Researcher: The site mixes charged side chains, exposed backbone and proline rings, so a binder has to satisfy polar groups while covering nonpolar surface. It belongs to a bacterial pyridoxamine 5'-phosphate oxidase N-terminal domain-containing protein, and the binder is an antibody Fv, numbered sequentially along each chain.

Target: MAETPSTQQFEFLAKPNPSVMATLRKDGTPVTVATWYLLEGDRIRFNLDASRVRLQHLKRDPRVSLTVLADGDWYSHVSIQGRVVEIADDPELEGIDKISRHYTGNPYPVRDQPRVDVWISIDKVHGWGATAK

Starting design: VH: DVQLQESGPSLVKPSQTLSLTCSVTGDSSTILGWSWIRKFPGNRLEYMGYVLFEGDAYYNPSLKSRISITRDTSKNQYYLDLNSVTTEDTATYYCANGNLAYWGQGTLVTVSA VL: DIVLTQSPATLSVTPGNSVSLSCRASQSVKSDLHWYQQKSHESPRLLIKAASERLSGIPSRFSGSGSGTDFTLSINSVETEDFGMYFCQQTYELPPTFGGGTKLEIK

The predicted pose of the binder on its target:
Amino acid sequence: MAETPSTQQFEFLAKPNPSVMATLRKDGTPVTVATWYLLEGDRIRFNLDASRVRLQHLKRDPRVSLTVLADGDWYSHVSIQGRVVEIADDPELEGIDKISRHYTGNPYPVRDQPRVDVWISIDKVHGWGATAK
Amino acid sequence: DVQLQESGPSLVKPSQTLSLTCSVTGDSSTILGWSWIRKFPGNRLEYMGYVLFEGDAYYNPSLKSRISITRDTSKNQYYLDLNSVTTEDTATYYCANGNLAYWGQGTLVTVSA
Amino acid sequence: DIVLTQSPATLSVTPGNSVSLSCRASQSVKSDLHWYQQKSHESPRLLIKAASERLSGIPSRFSGSGSGTDFTLSINSVETEDFGMYFCQQTYELPPTFGGGTKLEIK
Repeated sequence: MAETPSTQQFEFLAKPNPSVMATLRKDGTPVTVATWYLLEGDRIRFNLDASRVRLQHLKRDPRVSLTVLADGDWYSHVSIQGRVVEIADDPELEGIDKISRHYTGNPYPVRDQPRVDVWISIDKVHGWGATAK
Repeated sequence: DVQLQESGPSLVKPSQTLSLTCSVTGDSSTILGWSWIRKFPGNRLEYMGYVLFEGDAYYNPSLKSRISITRDTSKNQYYLDLNSVTTEDTATYYCANGNLAYWGQGTLVTVSA
Repeated sequence: DIVLTQSPATLSVTPGNSVSLSCRASQSVKSDLHWYQQKSHESPRLLIKAASERLSGIPSRFSGSGSGTDFTLSINSVETEDFGMYFCQQTYELPPTFGGGTKLEIK
């Protein structure tokens, strides 16, 4: 069951803010990692090195939690609960390059590692501070 | 805001290594990449390369065998080394953040015998 | 490498008039095209990112348009502080490349 973020929540998510992604191991243990993300319509896109254990977590258990924090403002953040809705190879590095340009202004520098795109739904949204509504 | 300042020699002899430092101050927590750009006489700009916070770097293929870009995150400093310089490397050198929104003032480096 | 061709090389204008600067790419760069201003003895300053996104603090008289291979920077009612060099840059493909620049000068 998807929730629609408010206008303020969409605007916050559209910025290249720092984020922490949580995934689940086989035994249900949560694991967190700082990562880049990209808001695409009403979905969130991630891009992973194909060799990361986190990718296996996502293939097994599609549940994802993401917290996005405002840079320099601890009290403005958005938390998302979502589920993996698509996983696709990124052989031309188009996905990682799009995310990299969003954060750094440039395509991704490492060109010789296989990468995978992952999209999640936005199922529940909670904001704090400026994004509370 | 972020402030960048280049430092290093203004004159380097041919065949030597040009070494420059970019010192970064201010709130840089959202800036994950750092670039070196040079401007030749005649207003031609060349993107030399960049390094991400975690250390991954890209180098322009025209410079790949000669260039190294590194960082010391504890000092908030980023370094350019360009080996085996010739007079063709005379230029104003800039450091900048990844999306080039913040630039240093630039430092002119002349390569001359 | 993607070549960016800027025209005209020099543009003379009387303050108060409007101008358009052209940047043409040798292949599509979609919207990954950016515009910079550089005045004498200053560092480049980013004006427009992603073809049309004006940065905070940039006067509204500056605007960018285009996609693919043809891009335009427009300056409505040029002010004396606007004279200098203007460069376009693409970040669609490595290496990132710059255009040769357009000099905007007083007529």

Modeller: Every structure here, and every gain, loss or neutral effect, is a computational estimate rather than a measurement.

Researcher: Should I expect heavy-chain Y50W with light-chain D32Y and P96S to boost binding?

Modeller: No, expect a decline from the starting design. Heavy-chain Tyr50 lies against target Asn106 and Pro109 and hydrogen-bonds to the Pro107 backbone. Light-chain Asp32 forms a salt bridge with target Arg101, while light-chain Pro96 grazes target Asn106. The candidate has no reliable pose, so blaming the lost hydroxyl and charge is only an inference.

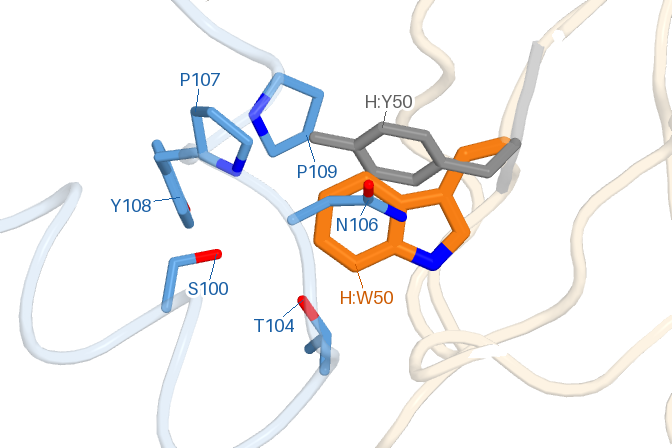
Heavy-chain Y50W is overlaid on the earlier pose, with the old side chain gray, the new one orange and target residues, including Asn106, Pro107 and Pro109, blue. In every panel, a dashed line is a polar contact in that particular model; the text follows the consensus of the predictions, so the two can differ.

Researcher: Does heavy-chain Y50R with light-chain E93M and L94F represent a predicted improvement?

Modeller: No, a regression. Tyr50 is replaced again, along with light-chain Leu94, which rests on target Pro107 and Arg111, and light-chain Glu93, which only brushes that proline. The new residues cannot be placed with confidence, so the cause stays open.

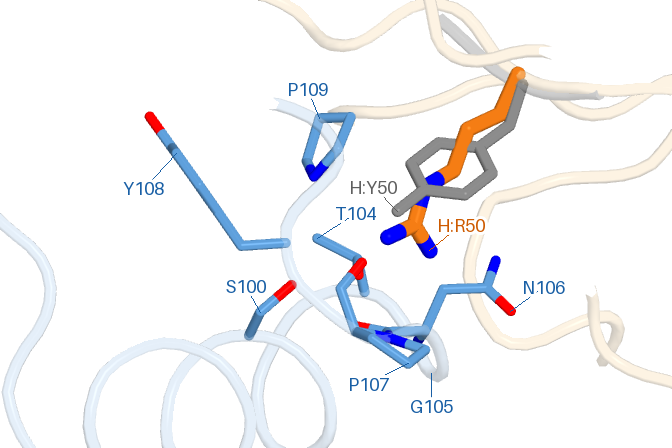
Heavy-chain Y50R is overlaid on the earlier pose near target Asn106, Pro107 and Pro109.

Researcher: Up, down or flat: predicted binding after heavy-chain L32I and G98R with light-chain Y92H?

Modeller: Down. Heavy-chain Leu32 sits against target Trp36 and Tyr103, while heavy-chain Gly98 and light-chain Tyr92 use their backbones to hydrogen-bond to target Asn106 and Arg101, respectively. Arginine may not fit where glycine does, but there is no dependable pose to confirm that.

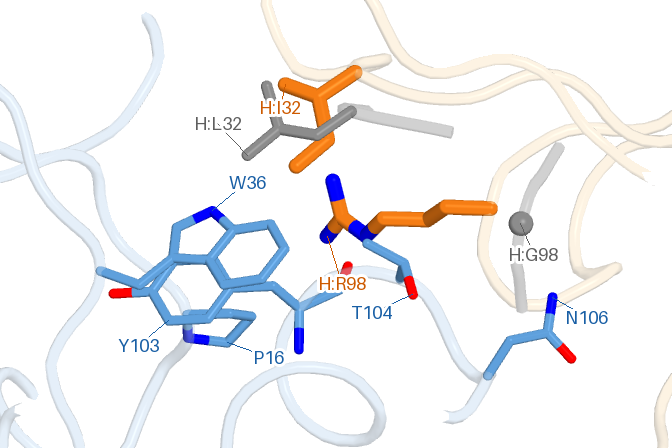
Heavy-chain G98R and L32I are overlaid on the earlier pose near target Trp36, Tyr103 and Asn106.

Researcher: Is heavy-chain N99K predicted to bind worse than the starting design?

Modeller: No, better, and it becomes the best design so far. In CDR-H3, Asn99 makes a backbone-to-backbone hydrogen bond with target Thr104. Lysine keeps it, lies along target Tyr103 and Thr104, and adds a hydrogen bond to the His102 backbone. Its length probably lets it cover the helix while its amine reaches a carbonyl.

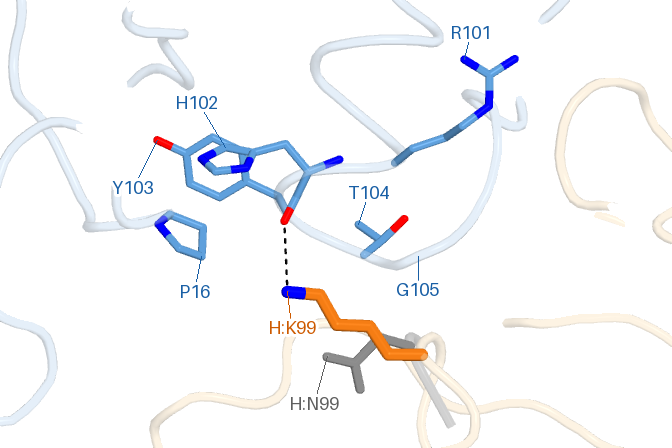
Heavy-chain N99K is shown with target His102, Tyr103 and Thr104.

Researcher: Should I expect a boost from adding heavy-chain G98Y with light-chain D32Q and P96Y?

Modeller: No, expect a steep decline. Glutamine removes the charge paired with target Arg101, and bulky tyrosines replace two small residues beside target Asn106. Crowding and the missing charge are plausible causes, though the candidate's placement is uncertain.

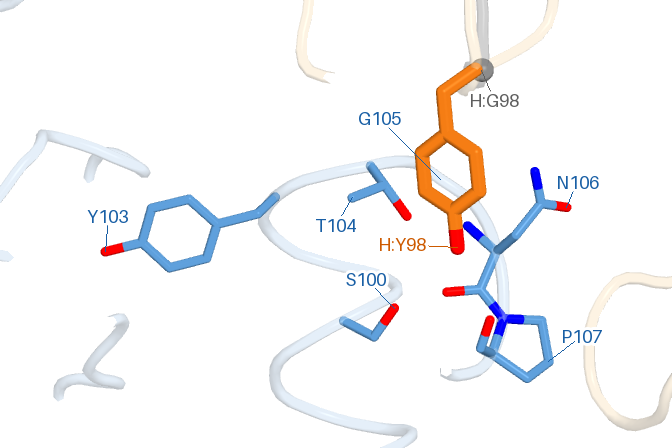
Heavy-chain G98Y is overlaid on the earlier pose near target Thr104, Gly105 and Asn106.

Researcher: Does heavy-chain Y58F with light-chain D32E and E93D improve predicted binding?

Modeller: Yes, and all three mutations carry forward. Heavy-chain Phe58 covers target Pro109 as tyrosine does, and light-chain Asp93 still only skims target Pro107. Light-chain Glu32 stays against target Arg101 but lacks the salt bridge. These contacts do not explain the gain.

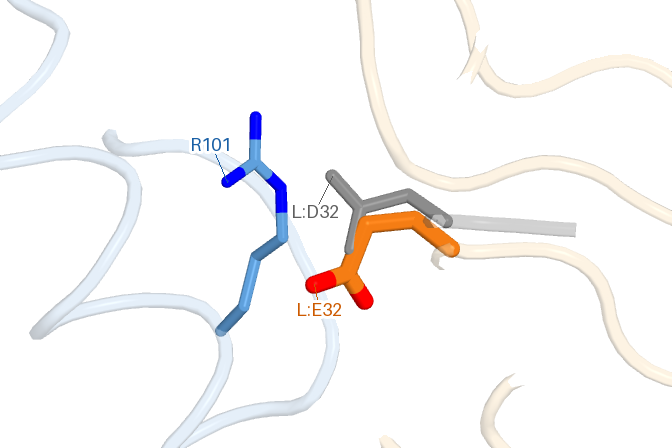
Light-chain D32E is shown with target Arg101.

Researcher: Up, down or flat after light-chain D93L, L94V and P96A?

Modeller: Sharply down, by prediction. Of these CDR-L3 residues, Leu94 makes the substantial contacts, with target Pro107 and Arg111, while Asp93 and Pro96 are marginal. No trustworthy pose emerges, but shortening two side chains and removing an acid may leave that target loop poorly matched.

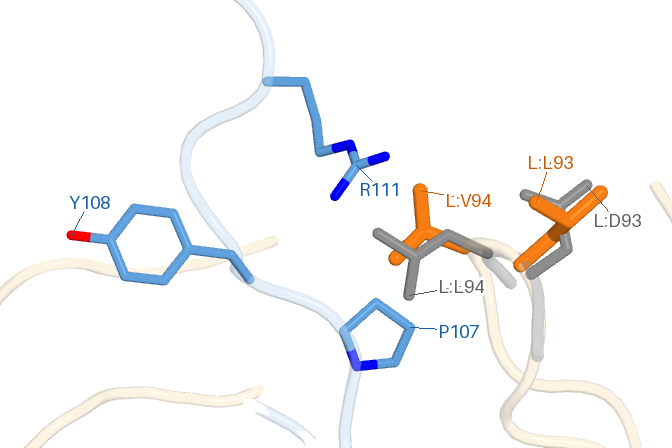
Light-chain L94V and D93L are shown with target Pro107, Tyr108 and Arg111.

Researcher: Is the candidate with heavy-chain S35G, L52S and F58G worse than the best design so far?

Modeller: Yes, it is predicted to be far worse. In CDR-H2, Leu52 covers target Thr104 and Pro109, and Phe58 also meets that proline; heavy-chain Ser35 hardly reaches target Asn106. The new contacts are unresolved, but stripping away so much nonpolar surface is a likely cost.

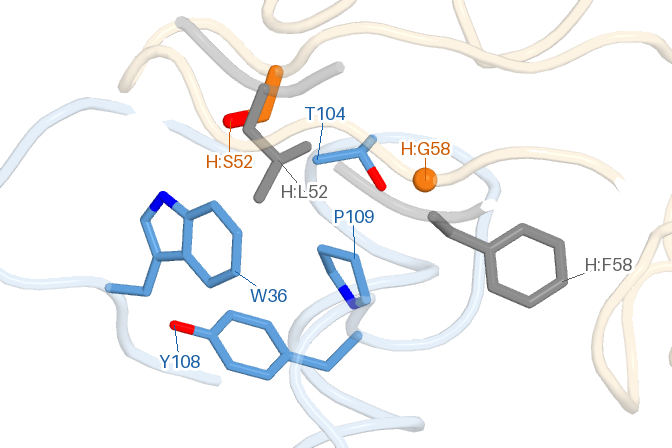
Heavy-chain L52S and F58G are shown with target Thr104, Tyr108 and Pro109.

Researcher: Does light-chain L94W make the modelled binder stick better?

Modeller: No, predicted binding stays roughly level, so Leu94 remains. Where leucine meets target Pro107 and Arg111, tryptophan spans Asn106, Pro107 and Pro109, and light-chain Asp93 gains a salt bridge to target Arg111. Heavy-chain Tyr50 gains contact with target Thr104 but loses its hydrogen bond to Pro107. Heavy-chain Thr30 and Leu32 also let go of target Asp71 and Trp36, respectively. The gains and losses appear to cancel.

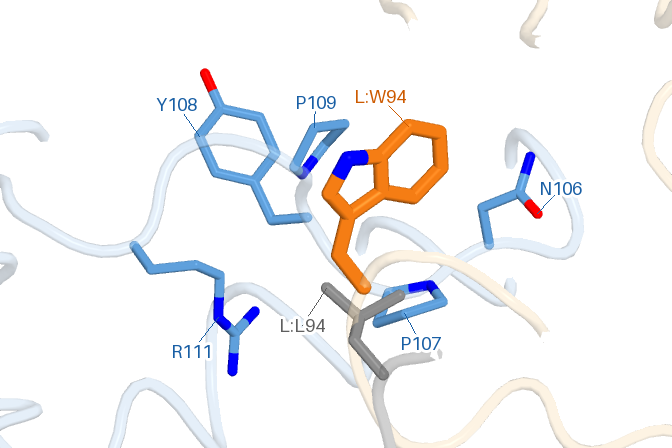
Light-chain L94W is shown with target Asn106, Pro107, Pro109 and Arg111.

Researcher: Should I expect heavy-chain E54M, A57P and K99N to boost binding?

Modeller: No, expect a decline. Heavy-chain positions 54 and 57 have little target contact before or after. Restoring Asn99 leaves only its backbone bond to target Thr104, and the heavy-chain Thr30 and Leu32 contacts with target Asp71 and Trp36 disappear. Given its earlier effect alone, losing the lysine is the likeliest cause.

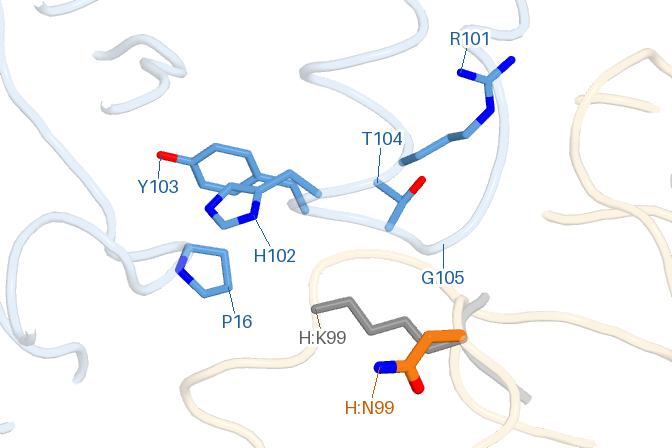
Heavy-chain K99N is shown with target His102, Tyr103 and Thr104.

Researcher: Does heavy-chain L32K with light-chain T91V and L94W represent an improvement?

Modeller: Yes, a predicted improvement, and all three are kept. Heavy-chain Lys32 trades leucine's contacts with target Trp36 and Tyr103 for a salt bridge to Asp71. Light-chain Val91 keeps the backbone bond to target Arg101, light-chain Trp94 again spans the proline-rich loop, and light-chain Glu32 and Asp93 gain salt bridges to target Arg101 and Arg111, respectively. Heavy-chain Thr30 and Tyr50 change contacts as with L94W alone, and heavy-chain Leu52 leaves target Pro109. Since tryptophan alone is neutral, the new charge pairing may matter, but no mutation can take sole credit.

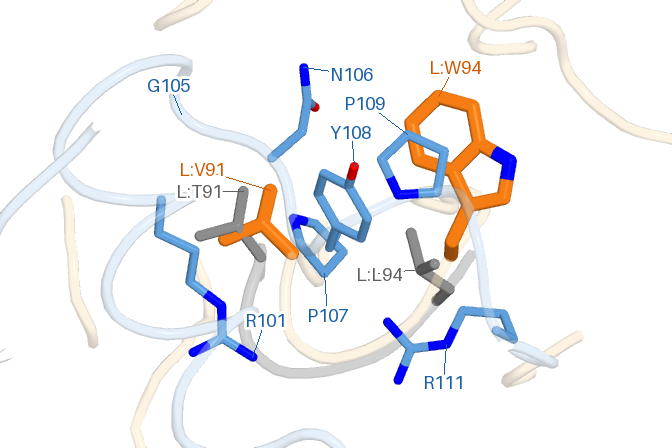
Light-chain L94W and T91V are shown with target Arg101, Asn106, Pro107 and Pro109.

Researcher: Up, down or flat after heavy-chain K32R and G98S with light-chain E32D?

Modeller: Flat in the predictions, so none is adopted. Heavy-chain Arg32 keeps the bridge to target Asp71 and reaches Pro18, while light-chain Asp32 still pairs with target Arg101. Heavy-chain Ser98 hydrogen-bonds to the backbone of target Thr104, a residue glycine now only grazes, and heavy-chain Lys99 regains contact there. Both charge pairs survive, and the extra contacts bring no evident net benefit.

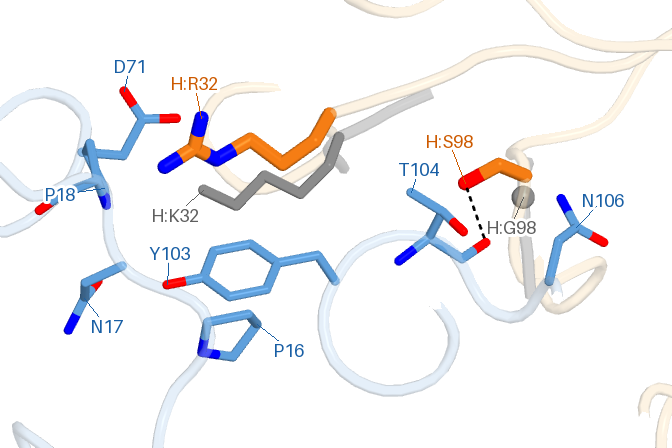
Heavy-chain K32R and G98S are shown with target Pro18, Asp71 and Thr104.

Researcher: Is the candidate with heavy-chain T30G and G33A and light-chain P96V worse than the best design so far?

Modeller: No, it is predicted to be better and takes over. Two CDR-H1 positions without steady contacts now engage: Gly30 hydrogen-bonds through its backbone to target Asp71, and Ala33 sets its methyl against target Thr104. Light-chain Val96 rests on target Pro107, which proline only brushes, and heavy-chain Lys32 gains contact with target Tyr103. Several small improvements in fit may add up.

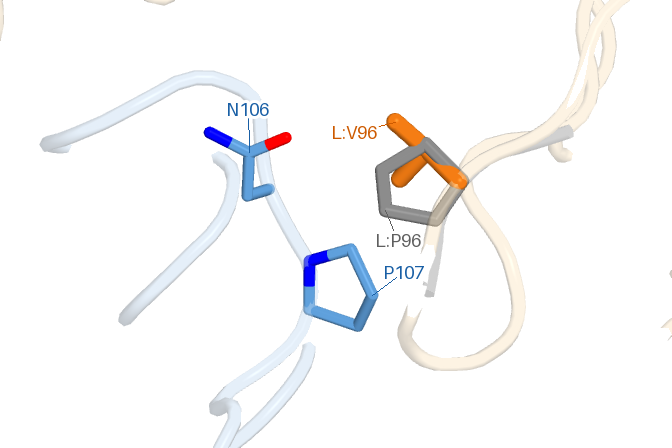
Light-chain P96V is shown with target Asn106 and Pro107.

Researcher: Do heavy-chain E54F and F58Y with light-chain S31T make it stick better?

Modeller: No, predicted binding stays about where it is, and they are not kept. Heavy-chain position 54 and light-chain position 31 make no lasting target contact either way. Both rings at heavy-chain position 58 cover target Pro109, suggesting that the hydroxyl matters little.

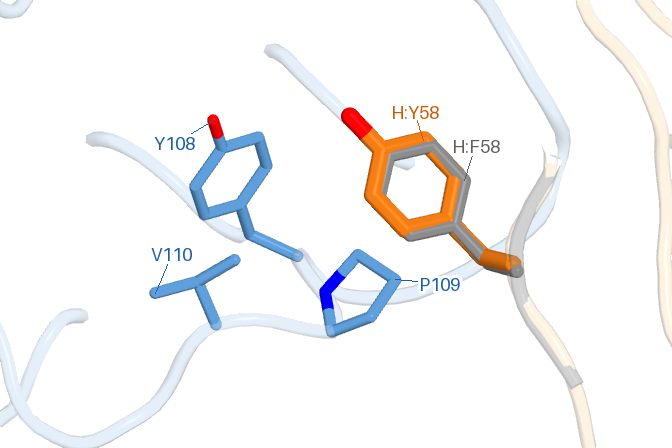
Heavy-chain F58Y is shown with target Tyr108, Pro109 and Val110.

Researcher: Should I expect a boost from heavy-chain A33V with light-chain V91F and Y92F?

Modeller: No, expect a large decline. Heavy-chain Val33 still meets target Thr104, both light-chain backbone bonds to target Arg101 persist, and light-chain Phe91 adds contacts with target Gly105, Asn106 and Pro107. However, heavy-chain Lys32 loses its contact with target Tyr103 and a hydrogen bond to the Pro16 backbone. The added bulk may shift CDR-H1.

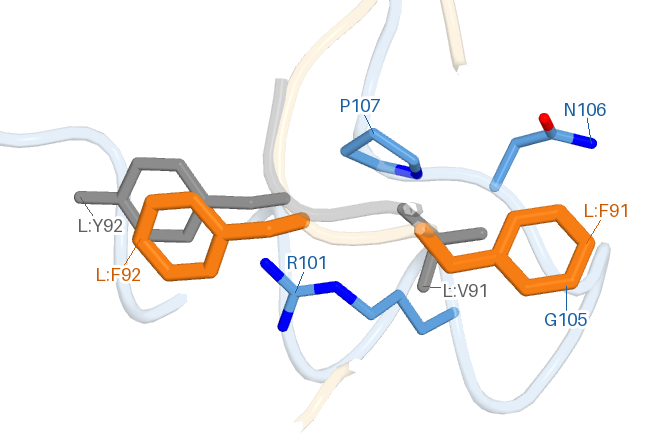
Light-chain V91F and Y92F are shown with target Arg101, Gly105, Asn106 and Pro107.

Researcher: Do heavy-chain K32D and K99N with light-chain V91I improve predicted binding?

Modeller: No, they give a large regression. Heavy-chain Asp32 loses lysine's bonds to target Asp71 and Pro16, and probably repels Asp71, whose bond to heavy-chain Gly30 also goes. Heavy-chain Asn99 gives up the bond to target His102. Light-chain Ile91 keeps its backbone bond and adds contact with target Arg101, apparently without compensating.

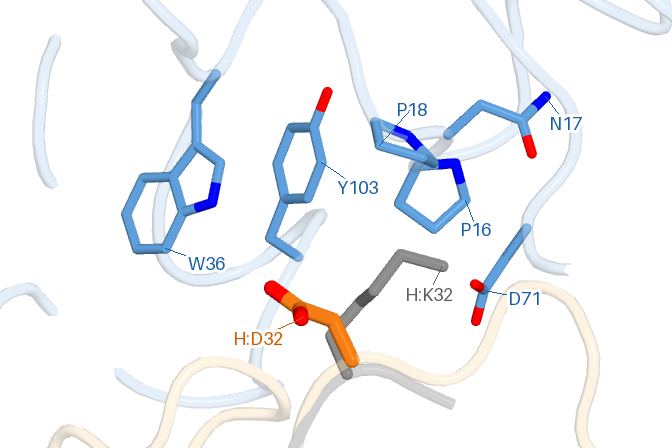
Heavy-chain K32D is shown with target Pro16, Trp36, Asp71 and Tyr103.

Researcher: Up, down or flat after heavy-chain K32D and F58W with light-chain V96L?

Modeller: Far down, by prediction. Heavy-chain Asp32 again forfeits the bonds to target Asp71 and Pro16. Heavy-chain Trp58 still covers target Pro109, and light-chain Leu96 meets target Asn106 as well as Pro107. Heavy-chain Tyr50 and Leu52 gain contacts, but heavy-chain Ala33 loses target Thr104 and heavy-chain Tyr47 loses target Asn106. Charge reversal is the suspect shared with the previous candidate, though neither isolates it.

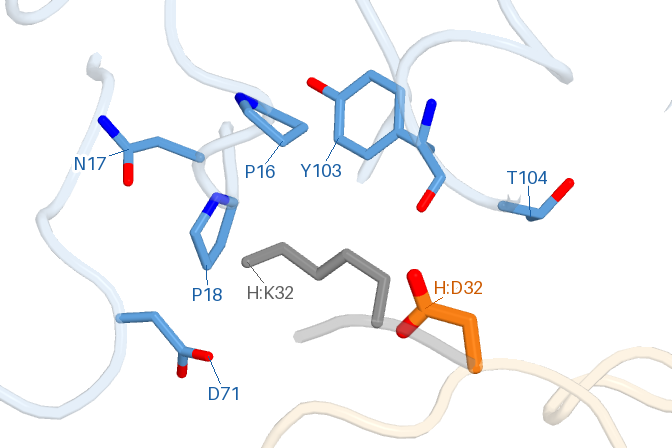
Heavy-chain K32D is shown with target Pro16, Asp71, Tyr103 and Thr104.

Researcher: Which design is best overall?

Modeller: The one carrying heavy-chain T30G, L32K, G33A, Y58F and N99K with light-chain D32E, T91V, E93D, L94W and P96V. It is predicted to be far better than the start, with a confidently modelled interface.

Final design: VH: DVQLQESGPSLVKPSQTLSLTCSVTGDSSGIKAWSWIRKFPGNRLEYMGYVLFEGDAFYNPSLKSRISITRDTSKNQYYLDLNSVTTEDTATYYCANGKLAYWGQGTLVTVSA VL: DIVLTQSPATLSVTPGNSVSLSCRASQSVKSELHWYQQKSHESPRLLIKAASERLSGIPSRFSGSGSGTDFTLSINSVETEDFGMYFCQQVYDWPVTFGGGTKLEIK

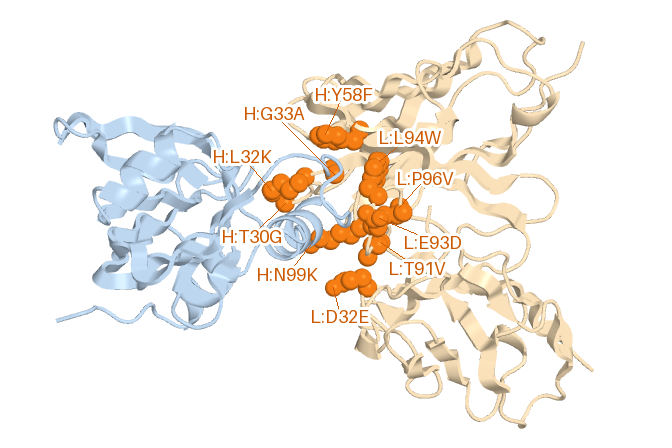
The final complex shows the target in pale blue and the binder in pale orange, with side chains that differ from the start as orange spheres.

Researcher: What does this target want from a binder?

Modeller: The predictions favor complementary charges: lysine or arginine at heavy-chain 32 for target Asp71, acids at light-chain 32 and 93 for target Arg101 and Arg111, and the unchanged light-chain Lys30 for target Glu94. Heavy-chain Lys99, reaching the target His102 backbone, is the only gain traced to a single mutation.

They also favor aromatic and nonpolar cover from target Asn106 to Pro109, supplied by heavy-chain Tyr47, Tyr50 and Phe58 and light-chain Trp94 and Val96. Small residues suit heavy-chain 30, 33 and 98, while light-chain 91 and 92 hold target Arg101 through their backbones.

They disfavor an acid at heavy-chain 32, bulk at heavy-chain 98, replacing heavy-chain Tyr50, and trimming heavy-chain 52 and 58, although each warning comes from combined mutations. Added contacts are no guarantee of better predicted binding, especially when existing polar bonds are lost.